# Nanobody substitutions against a BON domain-containing protein from Ciceribacter

Target sequence: MPAERNAGTRSGDSREKTRDDALIADQVAAQLEQNPFLDPRSVSVSVEHRRVVLAGVVDTPEASLRAERDALSIEGVYACENRLEVGASESGRLRDG

Starting nanobody, numbered sequentially like the target: EVQLVESGGGLVQPGGSLRLSCAASGFTISDYSMSWVRQAPGKGLEWVSYISDKEGTTNYADSVKGRFTISRDNSKNTLYLQMNSLRAEDTASYYCARYDKDYRRMDVWGQGTLVTVSS

Here is the predicted structure of the unmutated complex.
């Protein structure tokens, strides 16, 4: 499943696969911190086989789409599964949005 | 300034073909790795295809292997995506994107071109 340009990721060495996905997760998290309409603490990032899953809550549809773009922008990411919901946080941000 | 402009999208029947173009300006296309990325309506972004700088090594998502071909024409500074045997699930906005050399992440995106595959 991993692309051929990934060194060692299709082997049985789970340390290399886990390290690659962990690096991607860190890079995605760093990218998300730069979005002013996104609270990184409201978004969970998980990565498996270079597939990023975003879950949690964002205030607007645009924030959701921008989060996907941030995730996909990291070299080596194959897909972003967007499980973000657009809605108010506990603070009632939907009314502002 | 650095820009990417996609064109070639449109309405096509299943089994049909389209060629997308991505004209680059402000940089030399062969100096950068580039990708095509797509987004179906209401869905997440999906990487489609990649071409490396200089060497031109290509790679494809499993969902498009054998049907899509990425290429570039350095004399026109243009990236292409040849899409054959199109299916309804290929309906999406298609974007080309350039990778930054230093941070290894997409730093320039086009505006996208819409491909609709409809029977």
């Amino acid at each position: 499943m991993p692309a051929e340009r990934n060194a060692g990721t299709r082997s049985g060495d789970s340390r290399e696969k886990t390290r690659d996905d962990a690096l991607i997760a860190d890079q995605v998290a760093a990218q998300l911190e730069q979005n002013p309409f996104l609270d990184p603490r409201s978004v969970s990032v998980s990565v498996e086989h270079r597939r990023v899953v975003l879950a949690g809550v964002v205030d607007t549809p645009e924030a959701s789409l921008r989060a996907e773009r941030d995730a996909l922008s990291i070299e080596g990411v194959y897909a972003c599964e967007n499980r973000l919901e657009v809605g108010a946080s506990e603070s009632g941000r939907l009314r502002d949005g | 300034e650095v820009q990417l402009v996609e064109s070639g999208g449109g309405l096509v029947q299943p089994g049909g073909s389209l060629r997308l173009s991505c004209a680059a300006s402000g940089f030399t296309i062969s100096d950068y790795s580039m990708s095509w990325v797509r987004q179906a309506p209401g869905k997440g972004l999906e990487w489609v295809s990649y071409i490396s700088d200089k060497e031109g090594t290509t790679n494809y998502a499993d969902s498009v292997k054998g049907r899509f071909t990425i290429s570039r024409d350095n004399s026109k500074n243009t990236l292409y995506l040849q899409m054959n045997s199109l299916r309804a699930e290929d309906t999406a906005s298609y974007y080309c994107a350039r990778y930054d050399k230093d941070y290894r992440r997409m730093d320039v995106w086009g505006q996208g071109t819409l491909v609709t595959v409809s029977s």

All structures and outcomes below are computed by a structural model and have not been verified by measurement.

## 1. Binder positions 50 and 99

Arginine in place of both Tyr50 (CDR2) and Tyr99 (CDR3) gives a predicted gain. Tyr99 rests against target Glu75, whereas Arg99 hydrogen-bonds to the backbone of target Ser73. Position 50 loses a faint contact with target Arg5, and binder Asn59 loses its hydrogen bond to target Glu4. The new bond may explain the gain, though neither substitution is isolated. This variant becomes the baseline.

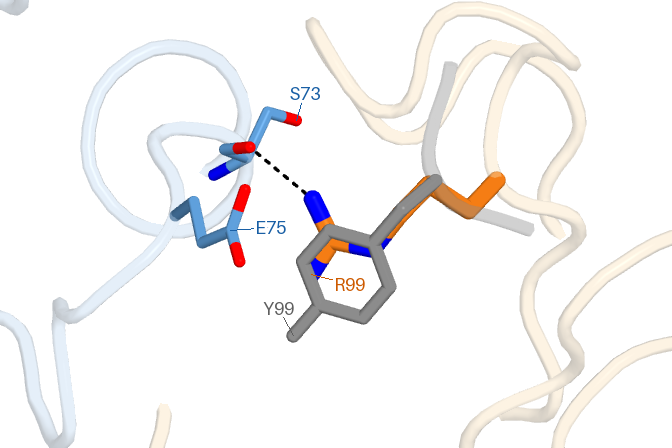
Arginine (orange) in place of Tyr99 (gray), with target Ser73 and Glu75 (blue). The close-ups each come from a single predicted structure, whose polar contacts are dashed; some don't hold up in repeat predictions, and the text doesn't count them.

## 2. Binder positions 99, 104 and 105

With leucine in place of Arg99, asparagine in place of Arg104 and lysine in place of Arg105, predicted affinity falls sharply. In the baseline, these CDR3 arginines respectively bond to target Ser73, graze Ser73 and Ile74, and lie against Gln31. The variant cannot be placed reliably on the target, so the cause is unresolved.

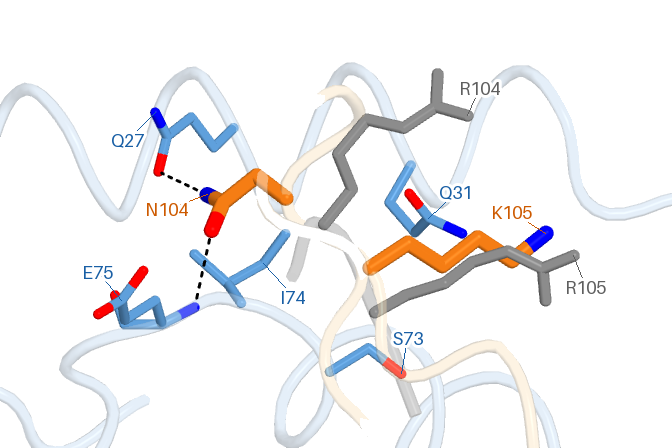
Asparagine in place of Arg104 and lysine in place of Arg105, with target Gln27, Gln31, Ser73, Ile74 and Glu75.

## 3. Binder positions 57, 103 and 106

Serine in place of Thr57 (CDR2), lysine in place of Tyr103 and leucine in place of Met106 (both CDR3) raise predicted affinity. Neither Ser57 nor Lys103 makes steady contact, although Tyr103 had brushed target Glu75. Like methionine, Leu106 sits against target Ser73, and its hydrogen bond there now joins backbone to backbone. Binder Arg105 gains a hydrogen bond to target Gln31. Credit cannot be divided, and all three substitutions carry forward.

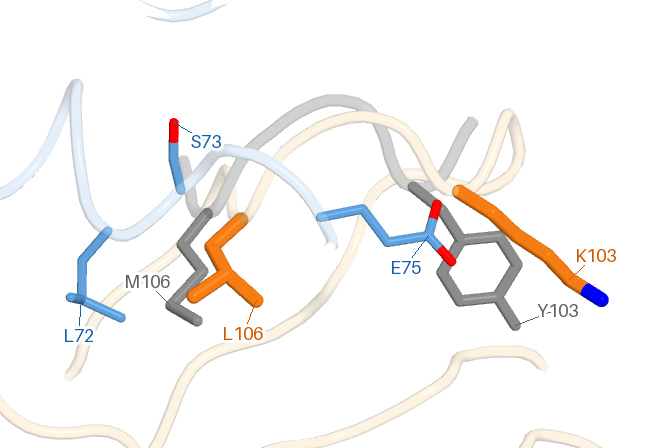
Leucine in place of Met106 and lysine in place of Tyr103, with target Leu72, Ser73 and Glu75.

## 4. Binder positions 104 and 106

Threonine in place of Arg104 and glycine in place of Leu106 bring a large predicted loss. The model finds no dependable binding arrangement. Arg104 only skims target Ser73 and Glu75, but glycine removes the side chain that fits against Ser73 and may also loosen the loop.

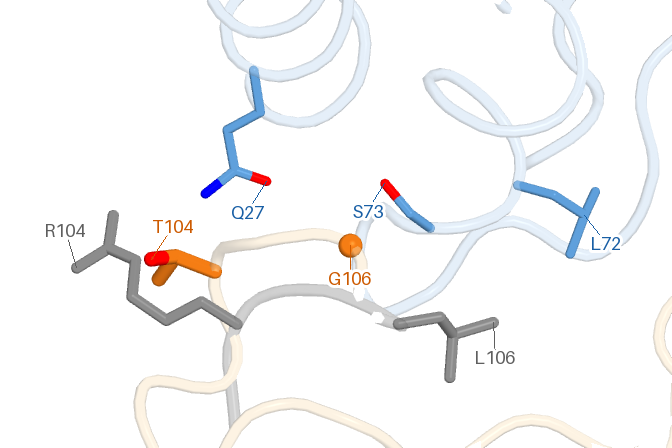
Glycine in place of Leu106 and threonine in place of Arg104, overlaid on the baseline pose, with target Gln27, Leu72 and Ser73.

## 5. Binder position 105

Phenylalanine in place of Arg105 lowers predicted affinity steeply. Arginine hydrogen-bonds to target Gln31 and lies against Gln31, Ser73 and Ile74, while phenylalanine retains only the Ser73 contact. A bulky, rigid ring may fit poorly here.

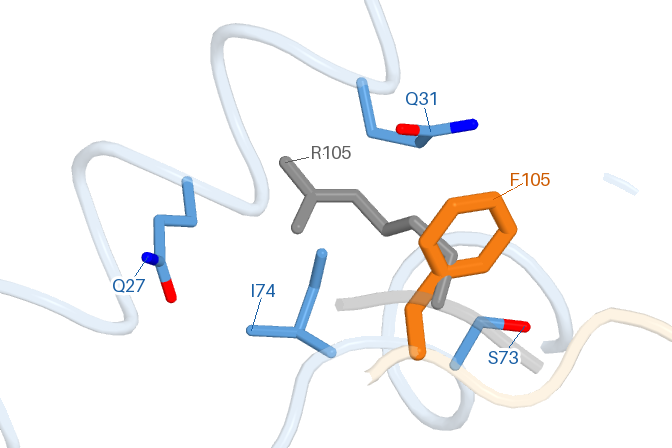
Phenylalanine in place of Arg105, with target Gln27, Gln31, Ser73 and Ile74.

## 6. Binder positions 105 and 106

Glutamine in place of Arg105, together with aspartate in place of Leu106, produces a large predicted loss. Gln105 keeps the hydrogen bond to target Gln31 and touches Ser73, but loses Ile74. Asp106 still meets Ser73 without the backbone bond. A negative charge may be costly at this previously nonpolar position, though either substitution could be responsible.

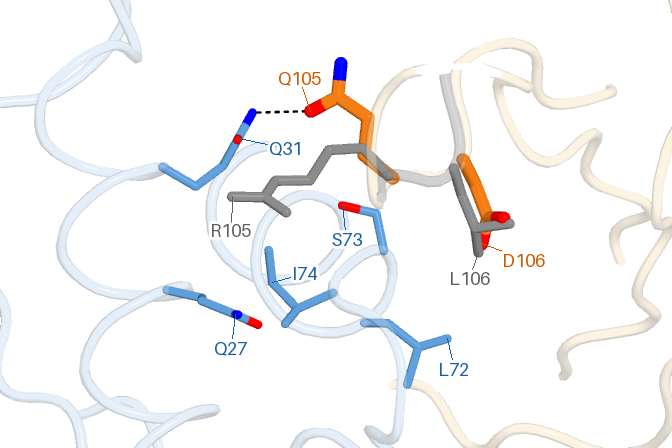
Glutamine in place of Arg105 and aspartate in place of Leu106, with target Gln27, Gln31, Leu72, Ser73 and Ile74.

## 7. Binder position 106

With phenylalanine in place of Leu106, predicted affinity falls. The ring reaches target Leu72 as well as Ser73, but the hydrogen bond to Ser73 no longer pairs the two backbones. The larger side chain may disturb their alignment.

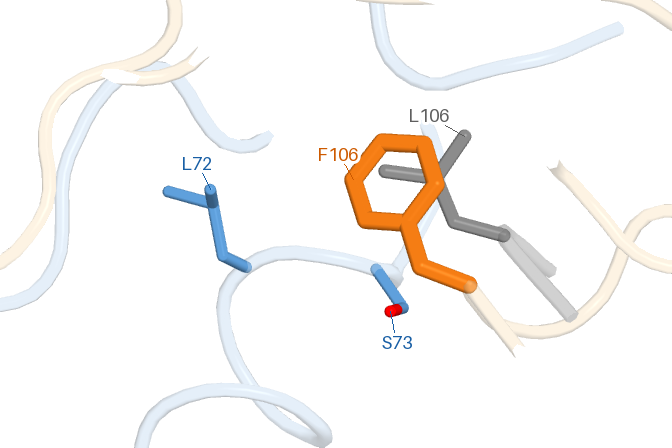
Phenylalanine in place of Leu106, with target Leu72 and Ser73.

## 8. Binder positions 99, 105 and 106

Phenylalanine in place of Arg99, proline in place of Arg105 and alanine in place of Leu106 cause a large predicted loss. The original residues supply hydrogen bonds to target Ser73 and Gln31, and the variant's placement is too uncertain to assign contacts. Proline may distort the loop, and alanine offers little surface for Ser73.

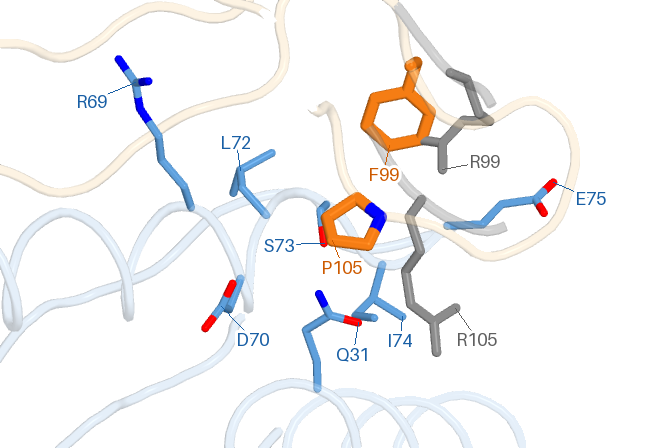
Proline in place of Arg105 and phenylalanine in place of Arg99, overlaid on the baseline pose, with target Gln31, Arg69, Asp70 and Leu72 through Glu75.

## 9. Binder position 99

Glutamine in place of Arg99 gives a predicted loss. Arginine bonds to the target's Ser73 backbone and rests against Glu75, whereas the shorter, neutral glutamine holds neither contact. Polarity alone appears insufficient.

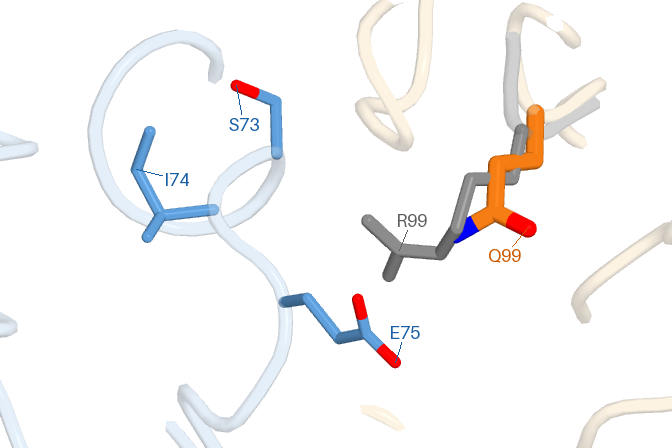
Glutamine in place of Arg99, with target Ser73, Ile74 and Glu75.

## 10. Binder position 99

Isoleucine in place of Arg99 lowers predicted affinity. Its side chain cannot donate a hydrogen bond to target Ser73, and the Glu75 contact also disappears. As with glutamine, limited reach is a plausible cause.

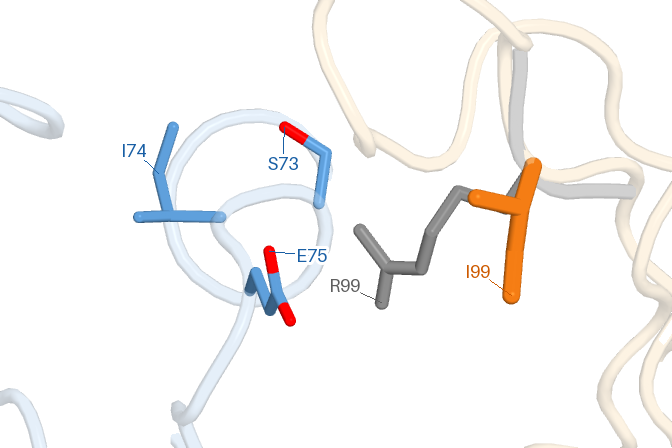
Isoleucine in place of Arg99, with target Ser73, Ile74 and Glu75.

## 11. Binder position 105

With valine in place of Arg105, predicted affinity rises. Valine gives up target Gln31 and Ile74 and keeps Ser73, while neighbouring binder Leu106 gains contact with target Leu72. Phenylalanine at 105 lost the same contacts yet fared badly, suggesting that valine's compact, branched shape helps the loop settle. This variant becomes the baseline.

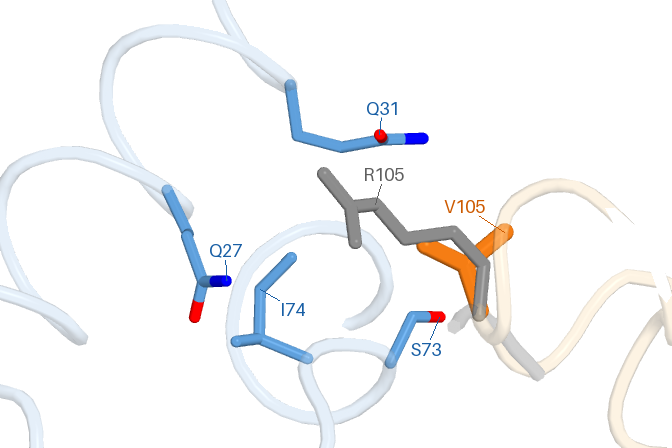
Valine in place of Arg105, with target Gln27, Gln31, Ser73 and Ile74.

## 12. Binder positions 99 and 103

Phenylalanine in place of Arg99 and asparagine in place of Lys103 leave predicted affinity essentially unchanged. Phe99 keeps the contact with target Glu75 but not the Ser73 bond, and position 103 shifts its marginal contact from target Gln34 to Glu75. Binder Leu106 loses target Leu72. Two new hydrogen bonds may compensate: binder Arg104 to target Glu75 through their backbones, and binder Trp109 to target Ser73. The baseline is retained.

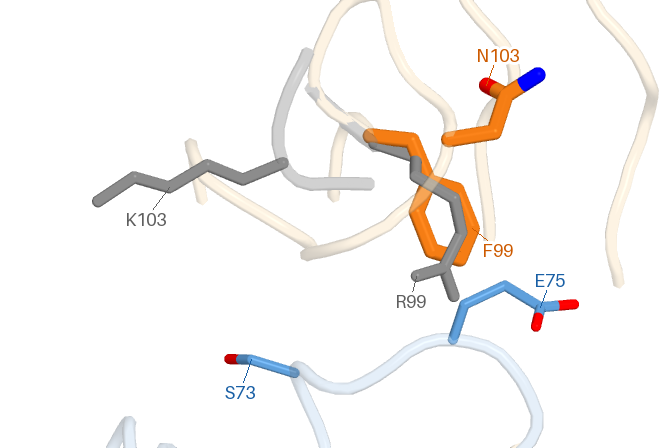
Phenylalanine in place of Arg99 and asparagine in place of Lys103, with the baseline overlaid on the variant's pose beside target Ser73 and Glu75.

## 13. Binder positions 103, 104 and 106

Alanine in place of Lys103, phenylalanine in place of Arg104 and isoleucine in place of Leu106 yield a large predicted loss. In this baseline Arg104 forms a salt bridge with target Glu75, which uncharged phenylalanine cannot reproduce. Ile106 stays bonded to target Ser73 but loses Leu72, and Ala103 makes no lasting contact. The missing salt bridge is a plausible contributor.

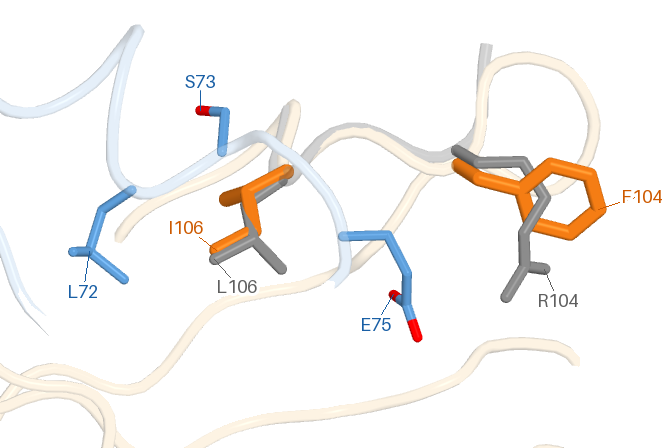
Isoleucine in place of Leu106 and phenylalanine in place of Arg104, with target Leu72, Ser73 and Glu75.

## 14. Binder positions 99, 104 and 106

With asparagine in place of Arg99, histidine in place of Arg104 and tyrosine in place of Leu106, predicted affinity falls markedly. Asn99 loses target Ser73 and Glu75, and His104 replaces the salt bridge with glancing contacts. Tyr106, like phenylalanine there, touches target Leu72 and Ser73 without pairing the backbones. All three may contribute.

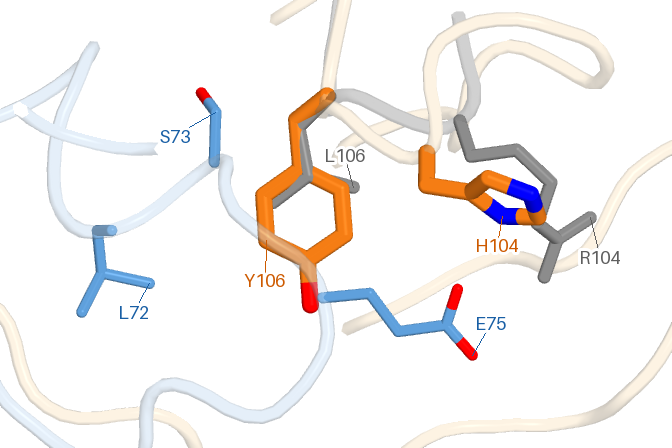
Tyrosine in place of Leu106 and histidine in place of Arg104, with target Leu72, Ser73 and Glu75.

## 15. Binder positions 99, 104 and 105

Histidine in place of Arg99, tryptophan in place of Arg104 and alanine in place of Val105 lead to a large predicted loss. No trustworthy complex emerges. The substitutions remove both arginines beside target Glu75 and shrink a side chain resting on Ser73, which together may leave CDR3 poorly anchored.

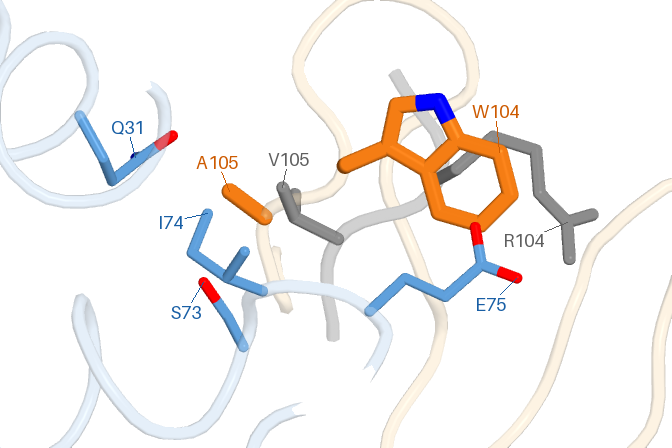
Tryptophan in place of Arg104 and alanine in place of Val105, with target Gln31, Ser73, Ile74 and Glu75.

## 16. Binder position 103

Tyrosine in place of Lys103 restores the starting residue, and predicted affinity falls sharply. Lysine only grazes target Gln34 and tyrosine only grazes Glu75, so the contacts do not explain the loss.

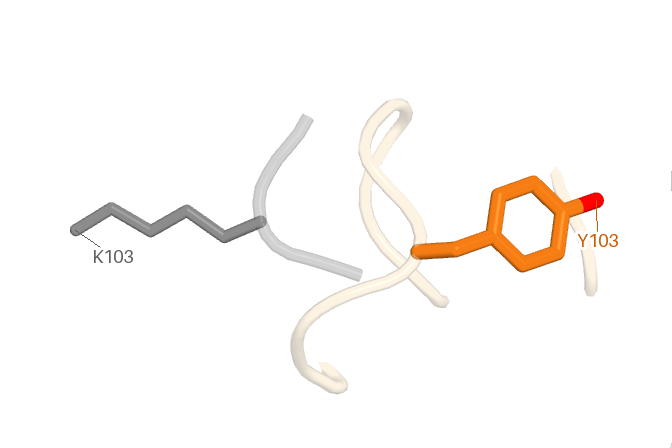
Tyrosine in place of Lys103, with the baseline overlaid on the variant's pose and no target residue close enough to draw.

## Final design and target preferences

Variant 11 is the best overall, with a large predicted gain over the start and a confidently modelled interface. It carries the substitutions Arg50, Ser57, Arg99, Lys103, Val105 and Leu106.

Final sequence: EVQLVESGGGLVQPGGSLRLSCAASGFTISDYSMSWVRQAPGKGLEWVSRISDKEGSTNYADSVKGRFTISRDNSKNTLYLQMNSLRAEDTASYYCARRDKDKRVLDVWGQGTLVTVSS

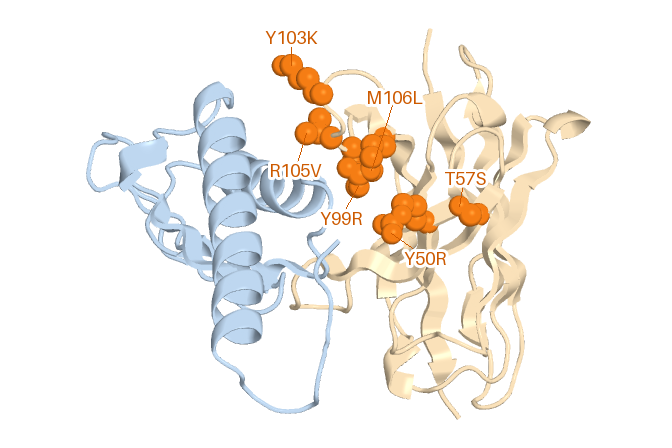
The final complex, with the target pale blue, the binder pale orange and substituted side chains as orange spheres.

The binder's framework, never varied here, carries much of the modelled interface. Nonpolar Val37, Leu45 and Trp109 cover the target helix at Glu68, Arg69 and Leu72, and Gln39 hydrogen-bonds to Glu68. The backbones of binder Leu45 and Trp47 pair with target Cys80 and Tyr78, respectively.

In CDR3, the predictions favor a long side chain at 99 that reaches target Glu75, with arginine also bonding to the Ser73 backbone. They favor arginine at 104 opposite Glu75, although that position changes only alongside others. Compact valine suits 105, and leucine at 106 fits against target Leu72 and Ser73 while preserving the backbone pairing. Lysine is preferred over tyrosine at 103, for unclear reasons. The predictions argue against glutamine or isoleucine at 99, aromatic rings at 105 or 106, and replacing several of these contact residues at once.